# A nanobody against Mesorhizobium YceI

The target is the protein YceI from Mesorhizobium. The site considered here is a patch of beta strands with adjoining loops and part of a helix. Everything said below about binding, structures and outcomes alike, is computed rather than measured.

Target sequence: MRKLTAALALASMCAFASAAYAENYEIDGQHAWVTFTIKHGIYGTAHGQFDAVKGAIVMDKADPSKSSVKAELDVSSVDTAYDQRDSDLKGPDFFNAAEFPAISFESTKVEKVSDKTGKVTGNLTISGVSKEITLDVTLVNEAPAPWDATLTKAAFTATGKVSTADFPMAKAAAGFGLGPDVDIVIDLEAVKK

Starting nanobody (VHH): EVQLVESGGGLVQAGGFLRLSCELRGSTFSKVAMAWFRQAPGKEREFVAGMSKDGTALEFVKGRFTISRDNAKSTVYLQMSSLKPEDTAIYFCARGFSFADLDSESDYHYWGRGTQVTVSS

The predicted pose of the binder on its target:
């Protein structure tokens, strides 16, 4: 048995101990709502969401700036409650799901604002084009599940803004009188790993 | 629109072999994870094999079932050998997130209609 080698490996792993205290969460795709709204010309506000969401959250409670988020939306899951619009949005003039099946977000900076609030800045990639955005995030709660004390869940809300003008869909969106300003509202739960 | 077209199922004697095929239409095949699941009568659907976009495979029926992909044909395969009556099931092809956990059913949100495999003794 390599007990002496394990002791040296533990000492080396203790040199990385601050990273070892981070808590890993996986987004619960069954309790994740990524919703957006956009103005429709002089008329109303259009609403949509993505039904398929996956992501990982690393929470470093000792140093929140070491936290991270990586998430993916399946573009084919876009849902505006009207099939023809969903088909158009998946087409080449909008999301172009055939070439770009995913929308992704990867954090570059996490800032604590208060005990329960923060800002997450990261690269949002739509249709192969990346734009940095900042989300205002609230930790709603973090607690053991009432049916299983060994299962810890966290709940978050987040808001952000993005412009269709920054992405390849800009021309088509303008042609339909949409936007350019898009509001993002996120409500999600995550399970500690 | 995303479509999954399965083929290759059928009736086969125990000890035989089959190759299942699943063509992905309406999505860039090389950017997504693909998997095979199966459901026997009265059982819950279970993972059989999956393959990442980068070609990493996870296979639960070790030594008998092999997953492969052909990006040029947008097709994933399940090569089934040494078939047993307990392999009788409907086999489903699934497409998931680009970074899906390969054996996690919840990471797959597009499913084929399934193809029946029946292994007689």

Residues are numbered sequentially along each chain, not by an antibody scheme. All mutations are in the binder, in the antigen-binding loops CDR1 and CDR3. Each variant is compared with the parent sequence, meaning the best design up to that point.

## CDR3 and the neighbouring CDR1 loop

What does p.Arg95Trp do at the base of CDR3? The starting design cannot be placed reliably on the target, so Arg95 has no assignable partners.

Prediction: The variant is expected to be a weaker binder. Its placement is also uncertain, so no contact explains why a bulky aromatic ring fares worse than a flexible, positively charged side chain.

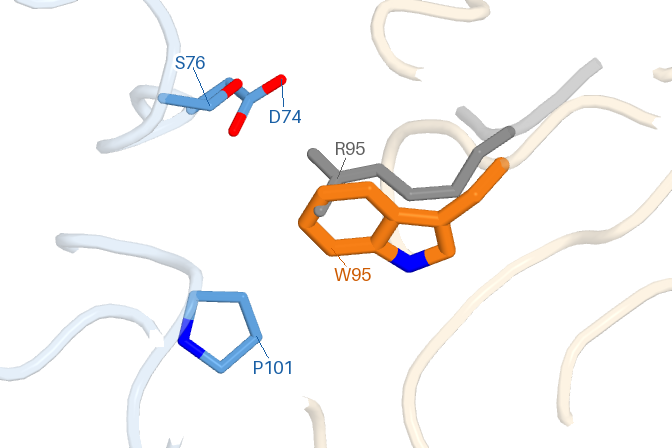
The p.Arg95Trp mutation, with the old side chain in gray, the new one in orange, and target Asp74, Ser76 and Pro101 in blue. In every panel, a dashed line is a polar contact in that particular model; the text counts only contacts that most of the models share.

How does p.Phe97Leu fare, replacing a CDR3 ring whose contacts are undefined in the starting design?

Prediction: This mutation is expected to reduce affinity. Leucine keeps the position hydrophobic but offers less surface, though without a dependable model of the complex that cannot be tied to any target residue.

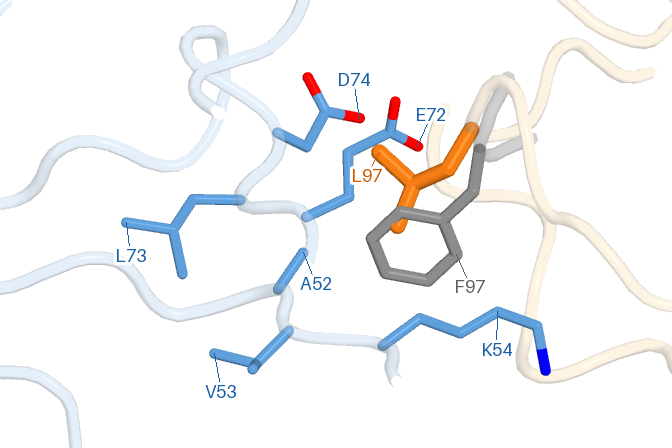
Binder p.Phe97Leu beside target Ala52, Val53, Lys54, Glu72, Leu73 and Asp74.

What follows when p.Ala100Glu puts an acid into CDR3, in place of a small residue with no established partner?

Prediction: A weaker binder is expected. Glutamate adds both length and negative charge, and the still unresolved interface does not show which matters.

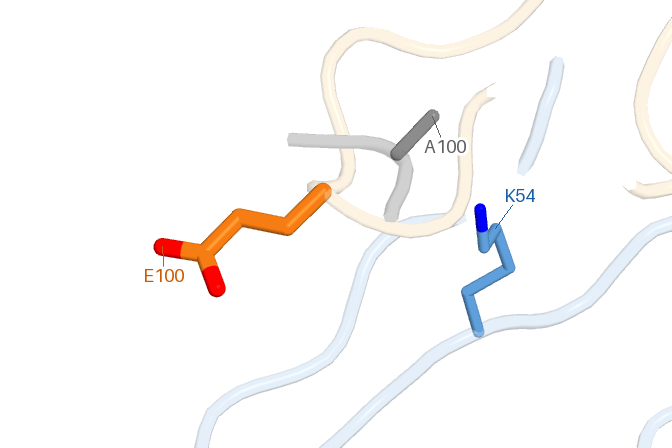
Binder p.Ala100Glu with target Lys54.

What is the effect of p.Tyr110Asp at the far end of CDR3, where the tyrosine's contacts are likewise unknown?

Prediction: The change is expected to reduce affinity. Aspartate gives the nanobody no settled position on the target. Either the loss of the ring or the added charge could be responsible.

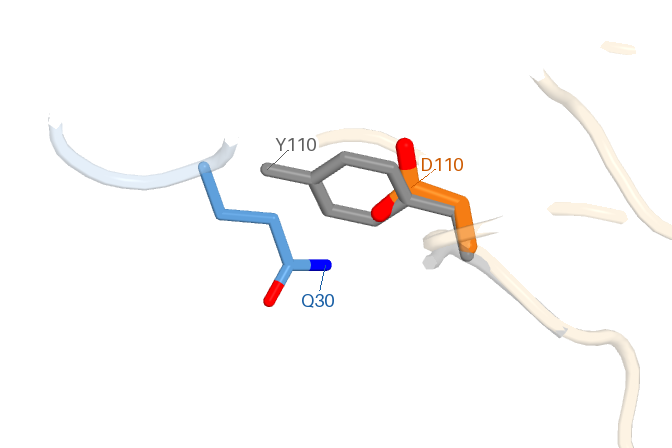
Binder p.Tyr110Asp near target Gln30, with the old binder laid onto the new pose.

How does CDR3 respond to p.Ser98Arg, which swaps a short polar residue of undetermined contacts for a long basic one?

Prediction: The result is expected to be a weaker binder. The complex remains too uncertain to say what the arginine meets or why it is disfavored.

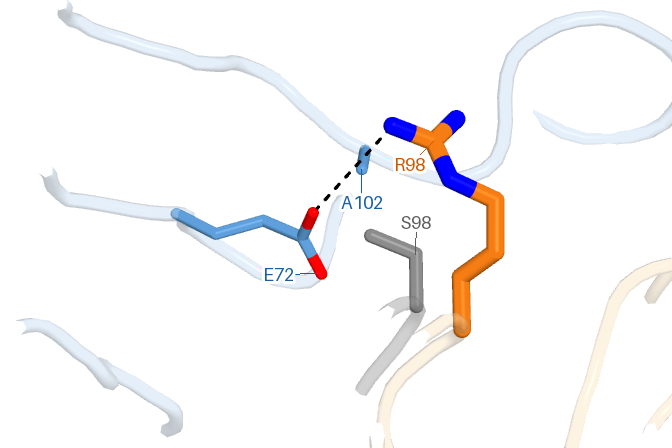
Binder p.Ser98Arg shown with target Glu72 and Ala102.

In CDR1, what comes of p.Ser27Gly, at a serine for which no target contact can be assigned?

Prediction: Removing this side chain is expected to reduce affinity. No reliable binding arrangement emerges to explain the result, although glycine may make the loop more flexible and harder to order.

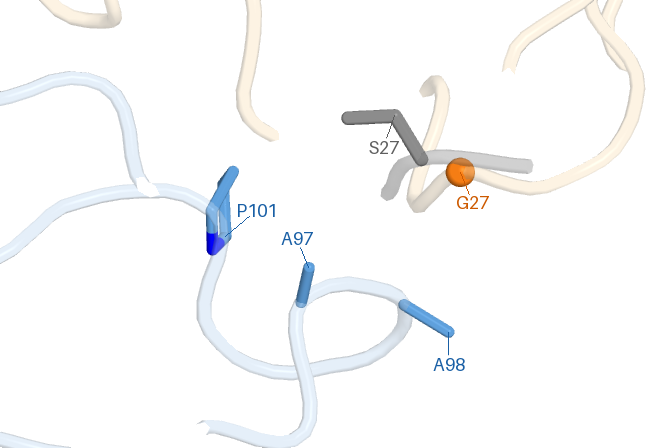
Binder p.Ser27Gly alongside target Ala97, Ala98 and Pro101.

What happens with p.Ala100Tyr, which puts a large aromatic group where the CDR3 alanine has no defined contacts?

Prediction: This variant is expected to be a weaker binder, and the starting design remains the parent sequence. The tyrosine's partners cannot be identified. Since a neutral ring and an acid both fare worse than alanine, size is a plausible shared cause.

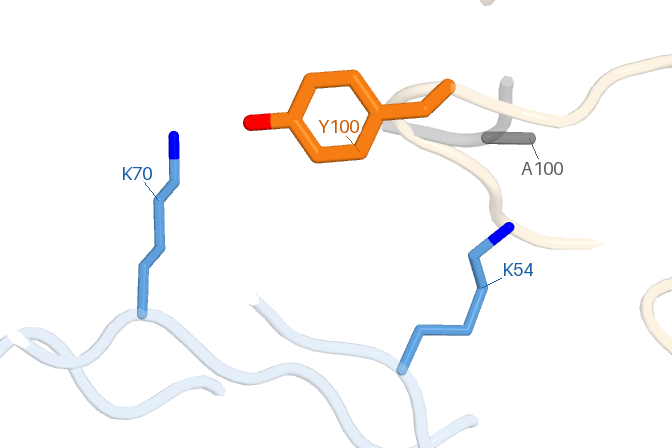
Binder p.Ala100Tyr with target Lys54 and Lys70.

What does p.Tyr110Lys do, placing a positive charge at the end of CDR3, where the tyrosine has no known partner?

Prediction: The mutation is expected to enhance affinity, and this variant becomes the parent sequence. The nanobody now takes a credible position on the target, yet Lys110 only grazes target Ser76, too little to explain the gain. Aspartate here has the opposite effect, so positive charge may suit a site that includes the target acids Glu72 and Asp74. An effect on loop shape is also possible.

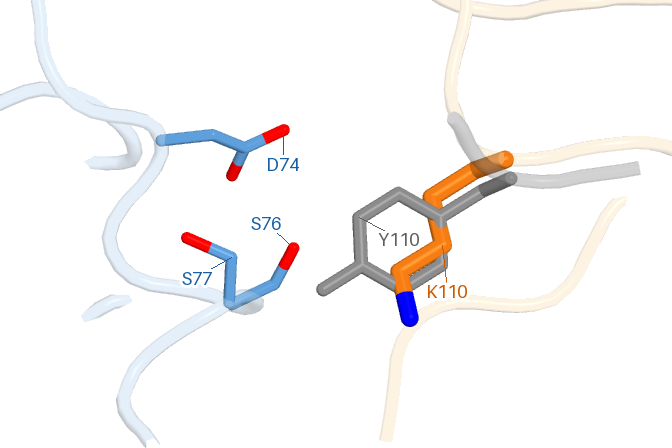
Binder p.Tyr110Lys next to target Asp74, Ser76 and Ser77.

## The CDR3 phenylalanines and the target's strands

What does p.Phe99Leu change? In the parent sequence, binder Phe99 lies against target Lys54, Gly55, Lys70, Ala71 and Glu72.

Prediction: Affinity is expected to stay about the same, and the mutation is not kept. Leu99 rests on target Lys54 and Lys70, and its backbone forms a hydrogen bond to Glu72. Lysines have long hydrocarbon stems beneath their charged tips, and either nonpolar side chain seems able to cover them.

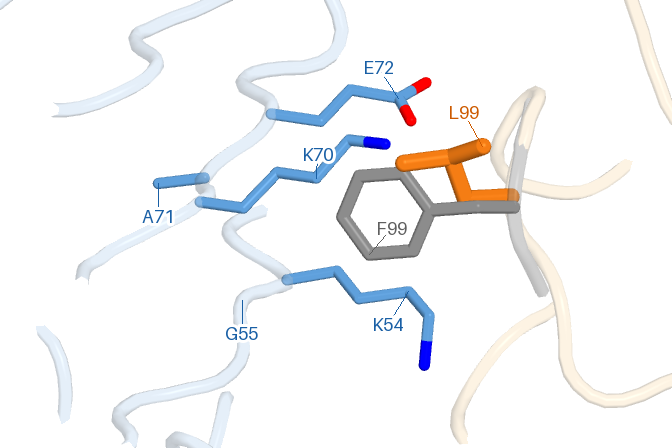
Binder p.Phe99Leu among target Lys54, Gly55, Lys70, Ala71 and Glu72.

How does p.Phe99Arg fare, given that the phenylalanine touches both an acid, target Glu72, and two bases, target Lys54 and Lys70?

Prediction: The variant is expected to be a much weaker binder. It no longer has a reliable placement. Arginine could in principle pair with the glutamate, but it probably pays more for bringing positive charge near two lysines and giving up nonpolar packing.

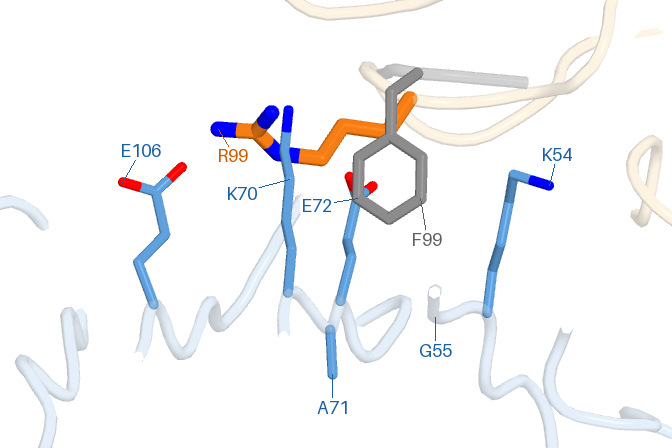
Binder p.Phe99Arg, laid onto the parent sequence's pose, with target residues including Lys54, Lys70, Glu72 and Glu106.

What does an added hydroxyl do in p.Phe97Tyr? Binder Phe97 sits on the strand surface formed by target Ala52, Val53, Lys54 and Glu72.

Prediction: This small addition is expected to reduce affinity sharply. The modelled complex loses its definition, leaving no new contacts to inspect. The ring may fit so closely that a hydroxyl finds neither room nor a hydrogen-bond partner.

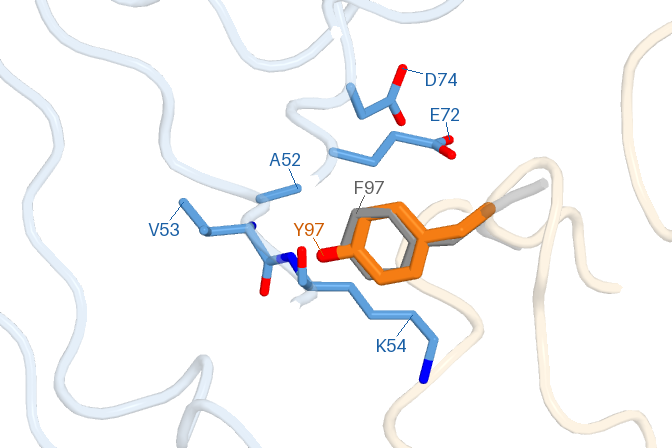
Binder p.Phe97Tyr facing target Ala52, Val53, Lys54, Glu72 and Asp74.

How does p.Phe97Leu behave in the parent sequence carrying Lys110, where the ring contacts target Ala52, Val53, Lys54 and Glu72?

Prediction: As in the starting design, the variant is expected to be a weaker binder. Its position on the target becomes uncertain. Hydrophobicity alone appears insufficient here, perhaps because leucine cannot span the strands as a broad, flat ring does.

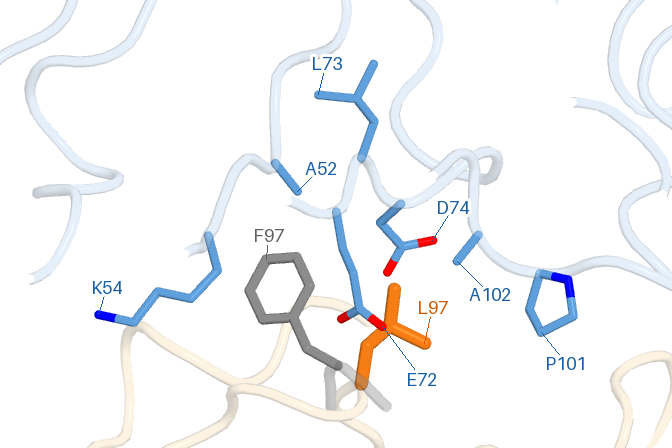
Binder p.Phe97Leu with target residues including Ala52, Lys54, Glu72, Asp74 and Pro101.

What about p.Phe99Tyr, which keeps the ring that meets target Gly55, Ala71 and their charged neighbours but gives it a polar tip?

Prediction: A far weaker binder is expected, with no trustworthy arrangement on the target. Leucine is tolerated here while tyrosine and arginine are not, which suggests that a compact, nonpolar side chain matters more than aromaticity.

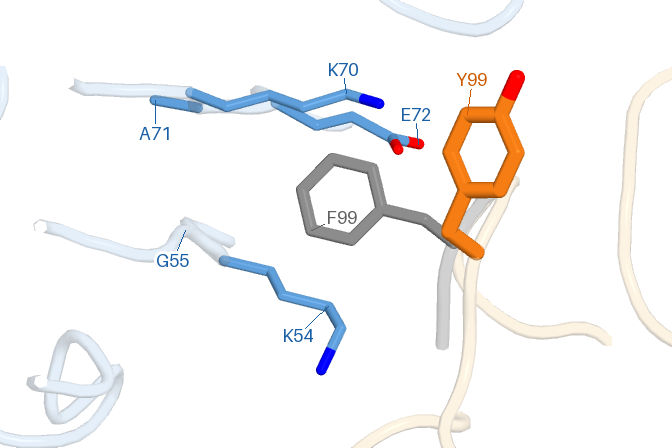
Binder p.Phe99Tyr beside target Lys54, Gly55, Lys70, Ala71 and Glu72.

## CDR3 around target Ala52 and Lys54

What results from p.His109Val, near the end of CDR3, where the histidine leans on target Ala52?

Prediction: The variant is expected to be a stronger binder and becomes the parent sequence. Val109 keeps the contact with target Ala52 and also meets Asp74. The compact side chain may settle against the strands more easily than the rigid histidine ring.

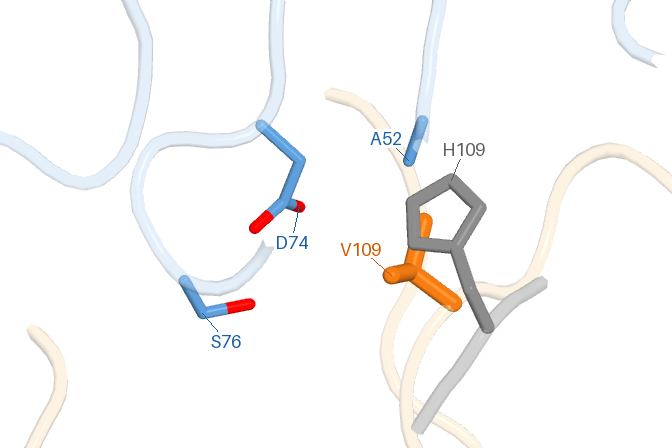
Binder p.His109Val with target Ala52, Asp74 and Ser76.

What happens when p.Val109Gln puts a polar amide in place of the valine that touches target Ala52 and Asp74?

Prediction: Little change in affinity is expected, so valine stays. Gln109 contacts the same target residues. The advantage over histidine therefore probably comes from fit, including the contact with Asp74, more than from hydrophobicity.

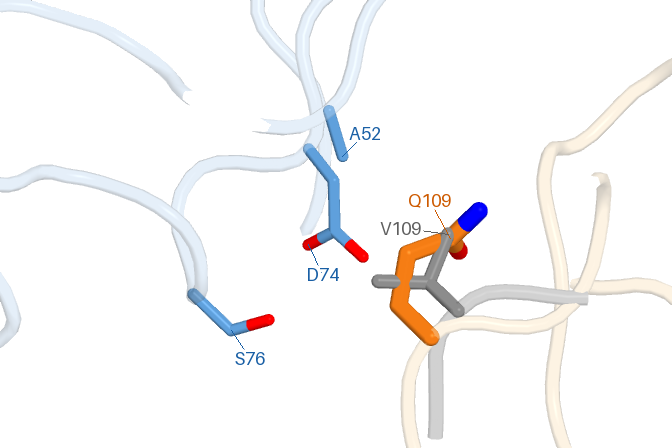
Binder p.Val109Gln near target Ala52, Asp74 and Ser76.

How does p.Phe97Ile fare, offering a branched aliphatic group in place of the ring on target Ala52, Val53, Lys54 and Glu72?

Prediction: The mutation is expected to reduce affinity greatly. The nanobody can no longer be positioned with confidence. Together with the leucine and tyrosine variants, this suggests that the surface favors a flat ring without a polar tip.

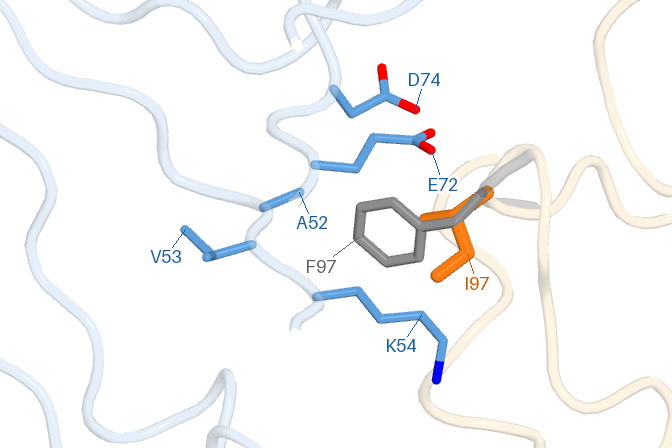
Binder p.Phe97Ile, laid onto the parent sequence's pose, with target Ala52, Val53, Lys54, Glu72 and Asp74.

What does p.Ala100Ile do at a CDR3 position where alanine makes only glancing contact with target Lys54?

Prediction: The variant is expected to be a much weaker binder. Ile100 also just brushes Lys54, so the contacts do not account for the loss. Glutamate, tyrosine and isoleucine all fare worse than alanine, which hints that the loop needs a small residue here to hold its shape.

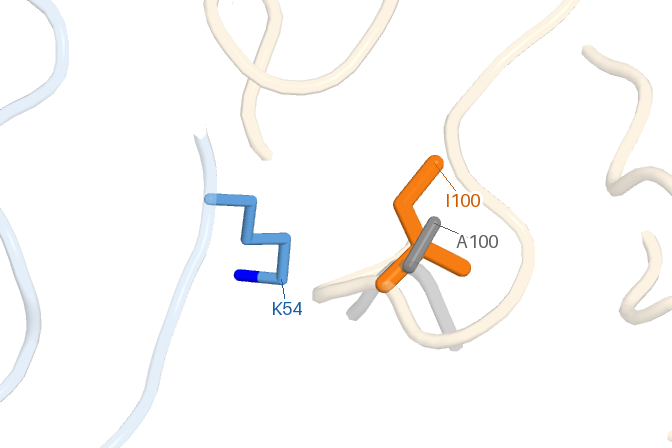
Binder p.Ala100Ile beside target Lys54.

## CDR1 and the target's loop

What is the effect of p.Phe29Ile in CDR1, where the phenylalanine makes no consistent contact with the target?

Prediction: This mutation is expected to enhance affinity and is carried forward. Ile29 has no lasting target contact either, and neighbouring binder Thr28 loses a hydrogen bond to the backbone of target Glu99. These contacts do not explain the gain. Position 29 often points into the nanobody's own fold, so isoleucine may alter how CDR1 is presented.

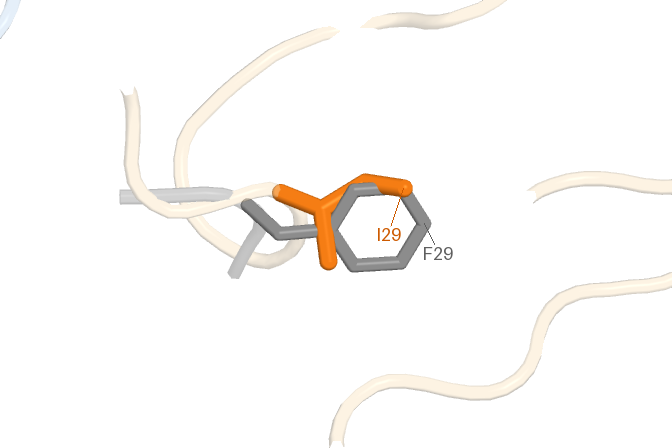
Binder p.Phe29Ile, with no target residue close enough to be drawn.

## The whole interface

The best design overall is p.Phe29Ile + p.His109Val + p.Tyr110Lys. It is expected to be a much stronger binder than the starting nanobody, and its interface is modelled with confidence.

Final sequence: EVQLVESGGGLVQAGGFLRLSCELRGSTISKVAMAWFRQAPGKEREFVAGMSKDGTALEFVKGRFTISRDNAKSTVYLQMSSLKPEDTAIYFCARGFSFADLDSESDYVKWGRGTQVTVSS

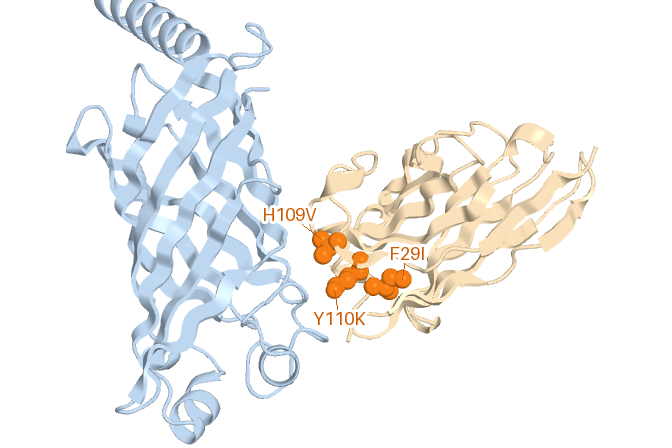
The whole final complex, with the target in pale blue, the binder in pale orange, and the side chains of p.Phe29Ile + p.His109Val + p.Tyr110Lys as orange spheres.

The predictions favor a nonpolar CDR3 centre laid across the target's strands. Binder Phe97 covers target Ala52, Val53, Lys54, Glu72 and Asp74, while binder Phe99 rests on Lys54, Lys70, Ala71 and Glu72. Although this surface is rich in charges, its small residues and side-chain stems offer room for hydrophobic packing.

Polar contacts surround that centre. Binder Arg95 forms a salt bridge with target Asp74, and binder Ser98 hydrogen-bonds to target Glu72. Binder Asp101 and Asp107 both pair with target Lys54, though they also lie near the like-charged target Glu26. Framework Glu1 of the binder pairs with target Lys90. From CDR1, Thr28 and Lys31 hydrogen-bond to the backbones of target Ala98 and Glu99 respectively, and binder Lys31 and Val32 lie against target Pro101. Of these surrounding positions, only 95 and 98 are tested by mutation, and only in the starting design.

For this target, then, the predictions favor phenylalanine at binder position 97, phenylalanine or leucine at 99, and a small alanine at 100, with Arg95 and Ser98 retained. They prefer valine or glutamine to histidine at 109. They also favor lysine at 110 and isoleucine at 29, probably for indirect reasons. The changes they disfavor are tyrosine or an aliphatic residue at 97, a polar or charged tip at 99, added bulk at 100, aspartate at 110 and glycine at 27.